Nanobody design against a Streptomyces STAS domain protein

The target is a STAS domain-containing protein from Streptomyces, and the sequence used may be a single domain of it. The site combines a largely hydrophobic strand, nearby loops and a helix bearing both charged and nonpolar side chains.

Target sequence: MDATKPIVLVIAGHLTPAEVPRFYEELYERLYGELAALPDDFGAAEVICEVGGLVRPNLAAVEVLARLRLDARRRGCRVRLRGAARELRLLLDLVGLGDMAL

Starting nanobody (VHH): QVQLQESGGGLVQAGGSLRLSCTTSGRISSTYTMSWFRQAPGEEREFVGAINWGDGSTYYADSVKGRFTISRDNAKNTFYLQMNSLKTEDTAVYYCAAQRGRYVISVSSSLYWGQGTQVTVSS

Backbone model:
Amino acid sequence: MDATKPIVLVIAGHLTPAEVPRFYEELYERLYGELAALPDDFGAAEVICEVGGLVRPNLAAVEVLARLRLDARRRGCRVRLRGAARELRLLLDLVGLGDMAL
Amino acid sequence: QVQLQESGGGLVQAGGSLRLSCTTSGRISSTYTMSWFRQAPGEEREFVGAINWGDGSTYYADSVKGRFTISRDNAKNTFYLQMNSLKTEDTAVYYCAAQRGRYVISVSSSLYWGQGTQVTVSS
């Protein structure tokens, strides 16, 4: 029985293409800190991103989420999105990442 | 350490308005984002909105956009949540929070939190 709760990230704000590196750096610092605190015998972690606070979602936001999924996978983590607005889900589908959304 | 104190919660009829305040123990740095979250019984905390203290830009969850407005008073170390057109589903304990950075990126252990104020919207 897996008693481990997922790591929950709340992601909010408006993202322009110029802001992608800084936005991702902040996101990664928070996630990495949480992952580093997990017990050594922890199984594959699940990360749930609450994304309903993303304002005017665009392809820059999708780029950040795609990077997060890739980096999390390298650390044994699965990333799922909760609260994705219709616009964000359509953009994710466009680039083949629609399976991230719950 | 940053200390946060919410005030202004209470009982209000659906369609009504209420303004919450969050006052900090000291001067808020321009590098902070100040935010509101809420938690209904049996639910996880939900992002409501935020203000970047440096440039004053605001962000809102879709569920409250157009109804809720965040503003600030730098001189009083205080920011506000104006809640209009309240619905019964807005009933929750409301928390203010602070974190360094331009964006709200939250895990349960990384924000400075207030103690919460109850908002109850009756039909």

All structures and outcomes here are computed, and none comes from an experiment. Numbering is sequential along each chain and follows no antibody scheme.

At the start, the binder's CDR3 pairs its backbone with target Val10 and Ala12 and rests against the helix. Each candidate makes swaps in the parent, the best binder so far.

As long as R102I, V104F and I105K are included, the binder is predicted to underperform the parent. In the parent, Arg102 forms a salt bridge with target Glu19, and Ile105 lies against target Glu26, Leu27 and Arg30. The candidate has no reliable pose. Losing the bridge and putting lysine near Arg30 could both hurt, as could the bulk at 104.

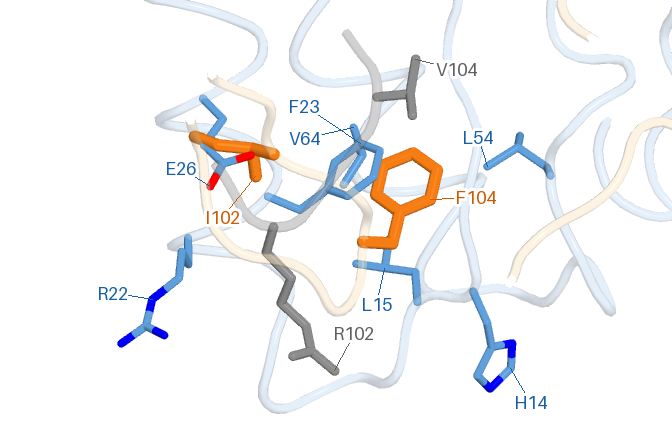
V104F and R102I overlaid on the parent's pose near target His14, Arg22 and Glu26, with old side chains gray, new ones orange and target residues blue. The close-ups each come from a single predicted structure, whose polar contacts are dashed; the text goes by what most predictions agree on, which may be fewer bonds.

Swapping in Y59R and I105L is expected to leave a weaker binder. The parent's Tyr59, in CDR2, touches target Gly13 and Val55. Arginine may suit that uncharged patch poorly, or leucine may fit the helix less well, but the candidate cannot be placed firmly enough to tell.

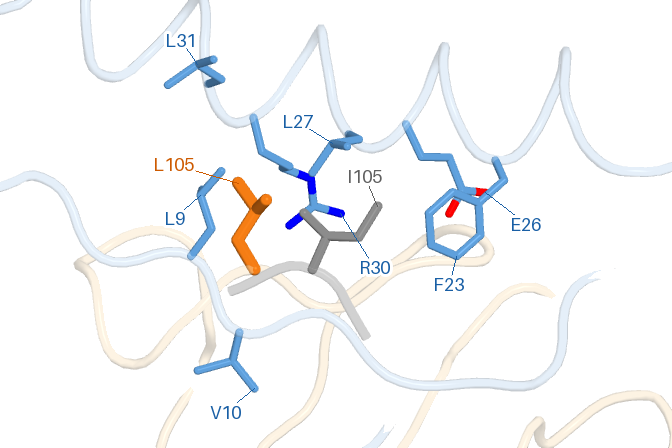
I105L overlaid on the parent's pose beside target Phe23, Leu27 and Arg30.

The prediction for Y103K is impaired binding. The parent's Tyr103 hydrogen-bonds to target Glu19 and nestles against Phe23 and Glu26. Lysine yields no dependable pose despite those nearby acids, which suggests that a ring matters more here than positive charge.

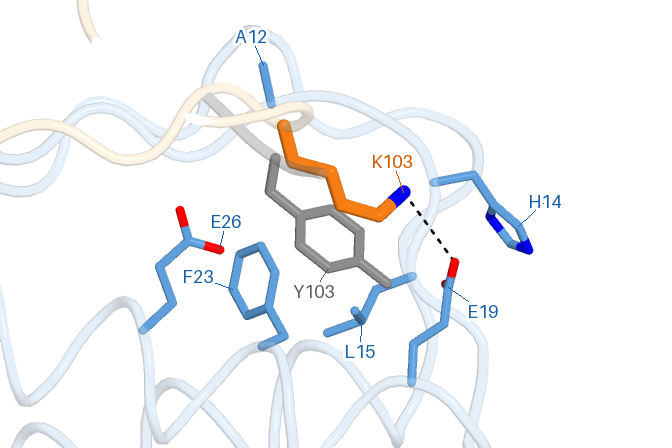
Y103K with target Glu19, Phe23 and Glu26.

Following Y103K, I105Y and S110T, the modelled complex is less stable. Its geometry is uncertain, but the lysine is already unfavorable alone, and tyrosine at 105 may crowd the helix. The parent's Ser110 has no consistent contact to lose.

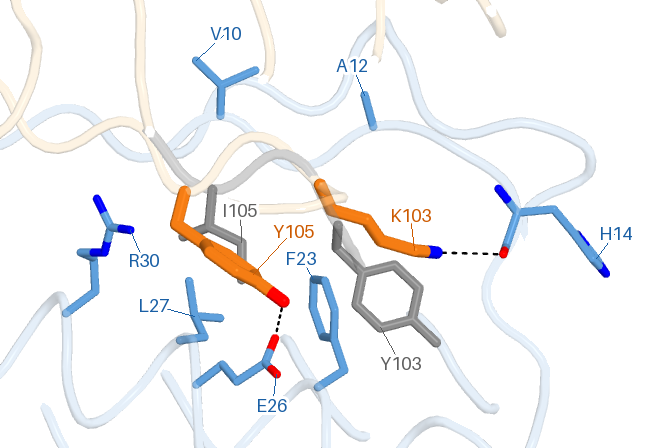
Y103K and I105Y with target Phe23, Leu27 and Arg30.

Incorporating Y103H leaves predicted affinity about the same. Histidine gives up the bond to target Glu19 but still touches Phe23, reaches Gly13 and hydrogen-bonds to the backbone of target His14. Another polar ring can apparently stand in for tyrosine, though the swap is not kept.

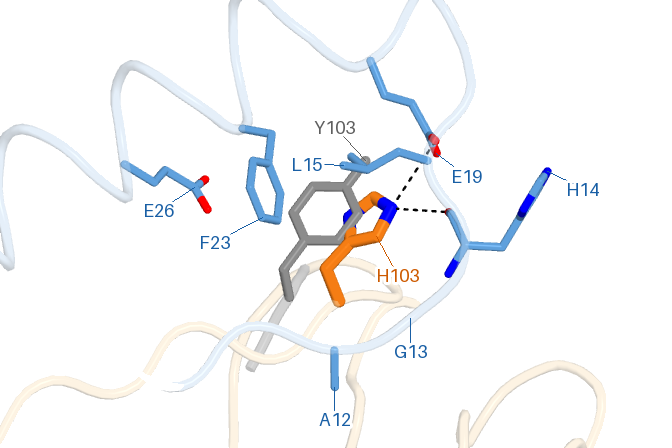
Y103H with target Gly13, His14 and Phe23.

With Y59D, Y103V and S110W included, the binder is expected to fall behind the parent. Two contacting rings disappear, one from beside target Val55 and one from beside Phe23. Either loss could matter, as could the added tryptophan, and no trustworthy pose emerges to separate them.

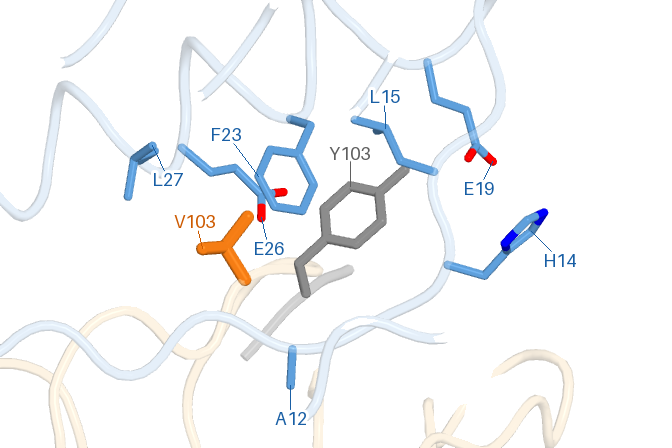
Y103V overlaid on the parent's pose near target Glu19 and Phe23.

Swapping in R100S and S106Y gives a roughly equal binder in the prediction. Both positions keep their backbone hydrogen bonds, to target Arg30 and Val10 respectively, which may explain the tolerance. Tyr106 adds packing against Val10 and binder Val107 reaches target Arg30 and Glu34, while binder Arg102 loses its bond to Glu26. The parent stays.

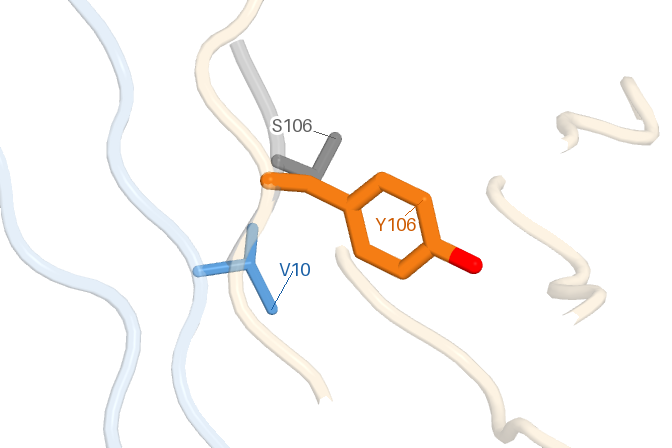
S106Y beside target Val10.

The computed result for Y103V, V104H and S106R is poorer binding. The ring facing target Phe23 is gone again, and polar side chains arrive where the parent pairs with target Ala12 and Val10. These may be poor matches for a nonpolar surface, though the binding mode is unresolved.

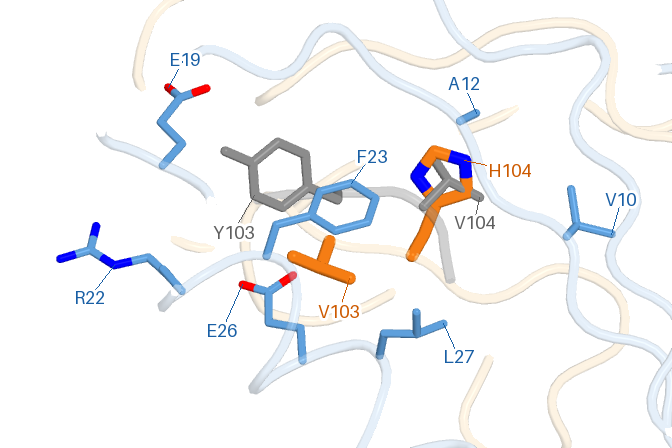
Y103V and V104H overlaid on the parent's pose near target Ala12 and Phe23.

Following R102E, the complex is predicted to be less stable. The swap reverses the charge that pairs with target Glu19, with Glu26 also close. Repulsion is a reasonable inference, although there is no firm pose to show it.

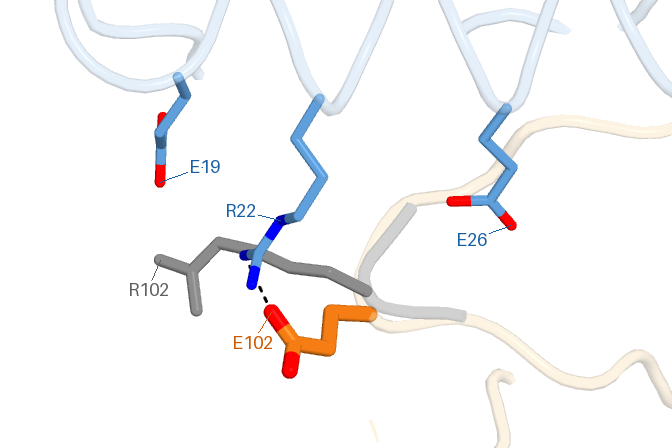
R102E with target Glu19, Arg22 and Glu26.

Incorporating V104Y, I105E and V107L is expected to reduce affinity. Glutamate replaces a hydrophobic side chain beside target Leu27 and the acidic Glu26, a plausible mismatch. The candidate's placement is uncertain, and the larger residues near target Ala12 and Val8 may also contribute.

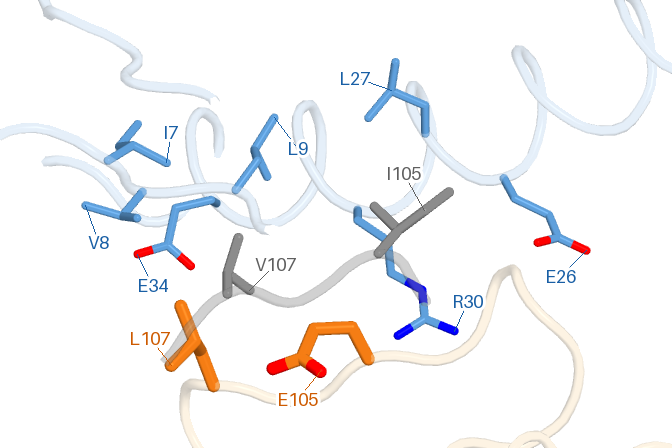
V107L and I105E overlaid on the parent's pose near target Val8, Glu26 and Leu27.

As long as Y59M, I105V and S106G are present, the binder is predicted to trail the parent. The swaps remove the ring at target Val55, shorten a side chain facing the helix and make the backbone opposite target Val10 more flexible. With no settled pose, any of these could be responsible.

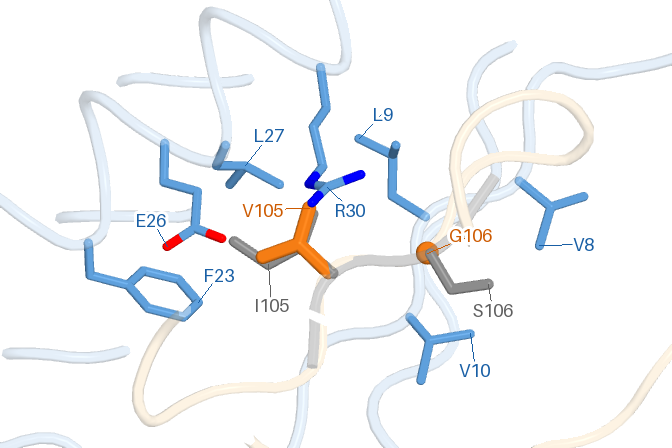
I105V and S106G with target Val10, Leu27 and Arg30.

Swapping in Q99D is predicted to make a stronger binder. Gln99 only grazes target Arg30, whereas aspartate forms a salt bridge with it. That charge pair probably outweighs the lost contact between framework Phe47 and target Ala12. This candidate becomes the parent.

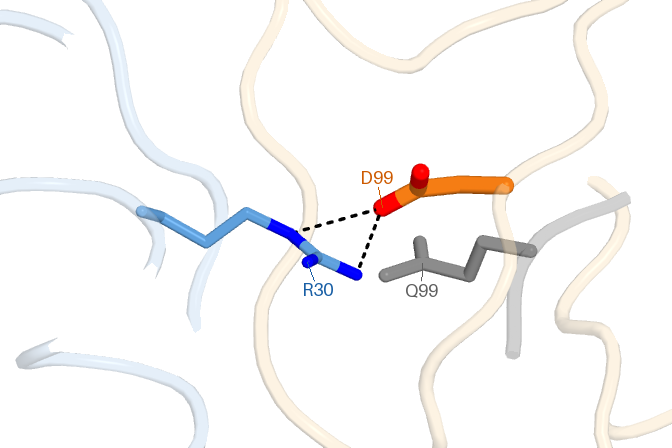
Q99D beside target Arg30.

The prediction for R100E, S106I and S108T is improved binding. In the new parent's model, both serines hydrogen-bond to target Glu34. Ile106 and Thr108 instead pair backbone to backbone with target Val10 and Val8 and pack against them, while Glu100 makes a backbone hydrogen bond with target Arg30. Binder Val104 takes over the pairing with target Ala12 from Tyr103, which also leaves Glu19, and binder Ile105 reaches target Phe23. CDR3 seems to align better along the strand, though no single swap can be credited. All three carry forward.

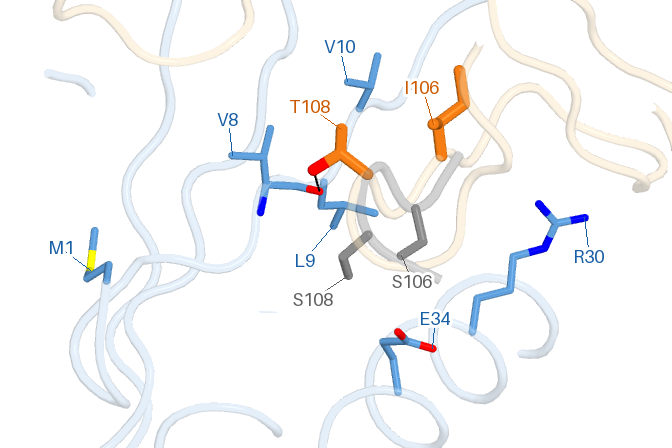
S106I and S108T with target Val8, Val10 and Glu34.

Following I105V, S109F and S110T, the modelled complex is less stable. The shorter Val105 loses touch with target Ile11 and Glu26. Phe109 trades a hydrogen bond to target Glu34 for packing against Met1, Glu34 and Leu38, and Thr110 also settles against Glu34. The added contacts apparently fail to cover the losses, and the parent stays.

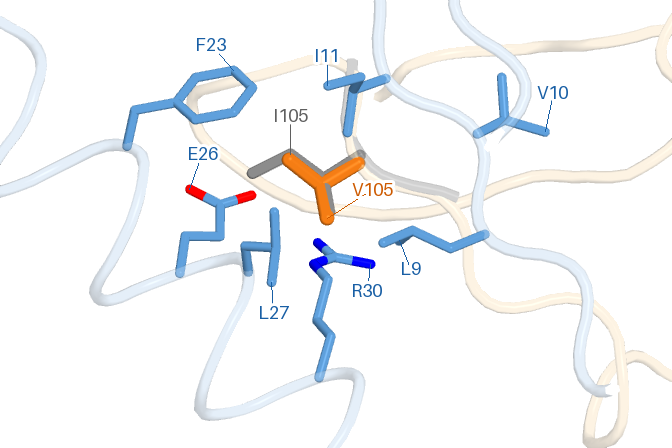
I105V among target Ile11, Phe23, Glu26 and Leu27.

Incorporating I106L and T108L boosts predicted affinity. Both positions keep their backbone pairing and packing with target Val10 and Val8, so the contacts alone do not explain the gain. Leucine may simply fit this hydrophobic surface better. Both swaps join the parent.

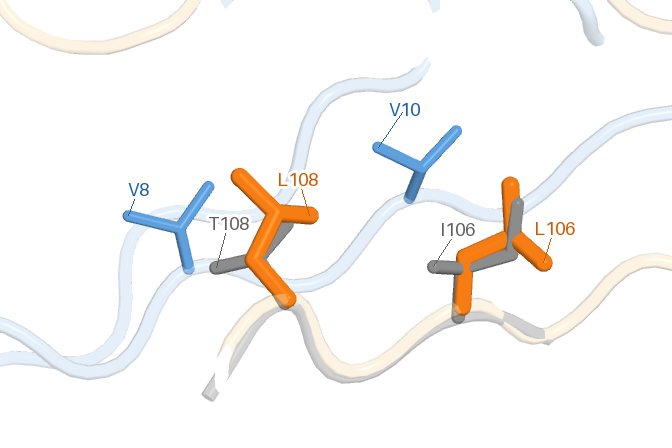
I106L and T108L with target Val8 and Val10.

With L106I included, the binder is expected to fall far short of the parent. Isoleucine keeps the backbone bond to target Val10 but no longer packs against it, and binder Arg102 loses contact with target Arg22. This reversal isolates position 106 and suggests that, with Leu108 present, the side chain's branching matters greatly. Leucine is retained.

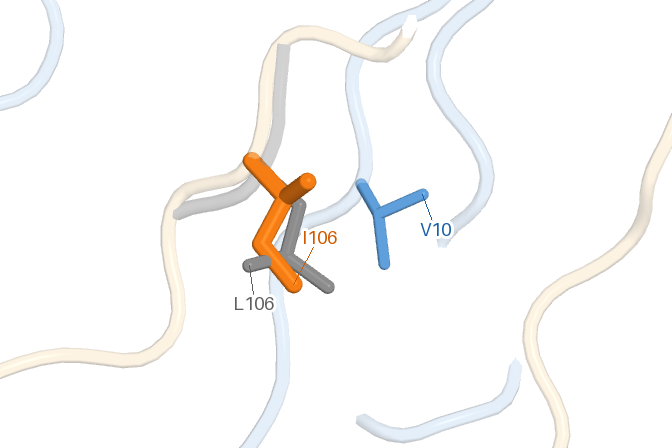
L106I beside target Val10.

Swapping in V104Y and L106W leaves a much weaker binder in the prediction. Both positions keep their contacts, Trp106 also reaches target Ala12, and binder Leu108 reaches Val10. However, binder Tyr59 loses target Ala12 and binder Arg102 loses target Arg22. The large rings may displace their neighbors, but these modest changes do not fully explain so large a drop.

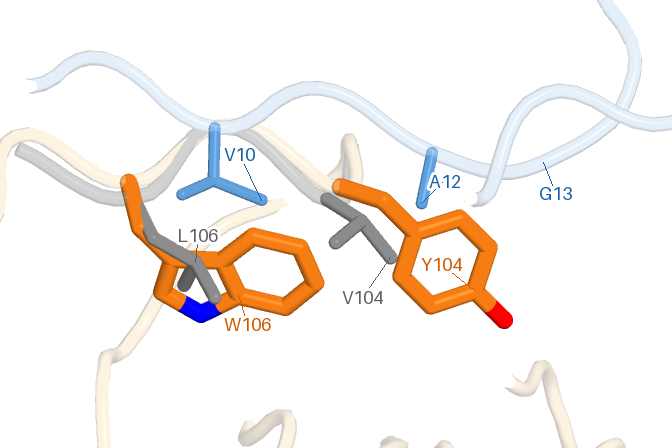
V104Y and L106W with target Val10, Ala12 and Gly13.

The best design is the candidate that introduces I106L and T108L. It differs from the start by Q99D, R100E, S106L and S108L, is predicted to bind far better, and has a confidently modelled interface.

Final sequence: QVQLQESGGGLVQAGGSLRLSCTTSGRISSTYTMSWFRQAPGEEREFVGAINWGDGSTYYADSVKGRFTISRDNAKNTFYLQMNSLKTEDTAVYYCAADEGRYVILVLSSLYWGQGTQVTVSS

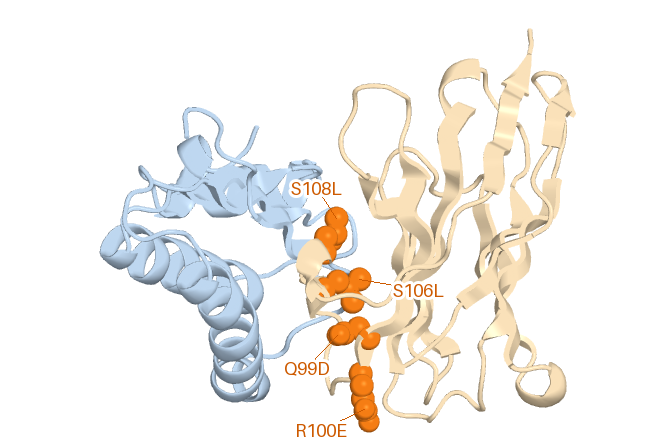
The final complex, with the target pale blue, the binder pale orange and side chains that differ from the start as orange spheres.

The predictions favor a CDR3 that runs along the target's strand, with binder Val104, Leu106 and Leu108 pairing with and packing against target Ala12, Val10 and Val8. Medium-sized aliphatic side chains suit this row, with the clearest evidence for leucine at 106. Framework Phe37 and Phe47 also cover target Val10, and binder Tyr59 covers the adjoining loops.

On the helix side, they favor aspartate at 99 for target Arg30, a ring such as tyrosine or histidine at 103 for target Phe23, and isoleucine at 105 between strand and helix. Binder Ser109 supplies a hydrogen bond to target Glu34. Single swaps argue against glutamate at 102, lysine at 103 and, alongside Leu108, isoleucine at 106. Replacing Ile105 or putting large rings at 104 also looks unfavorable, though that evidence comes only from combined swaps.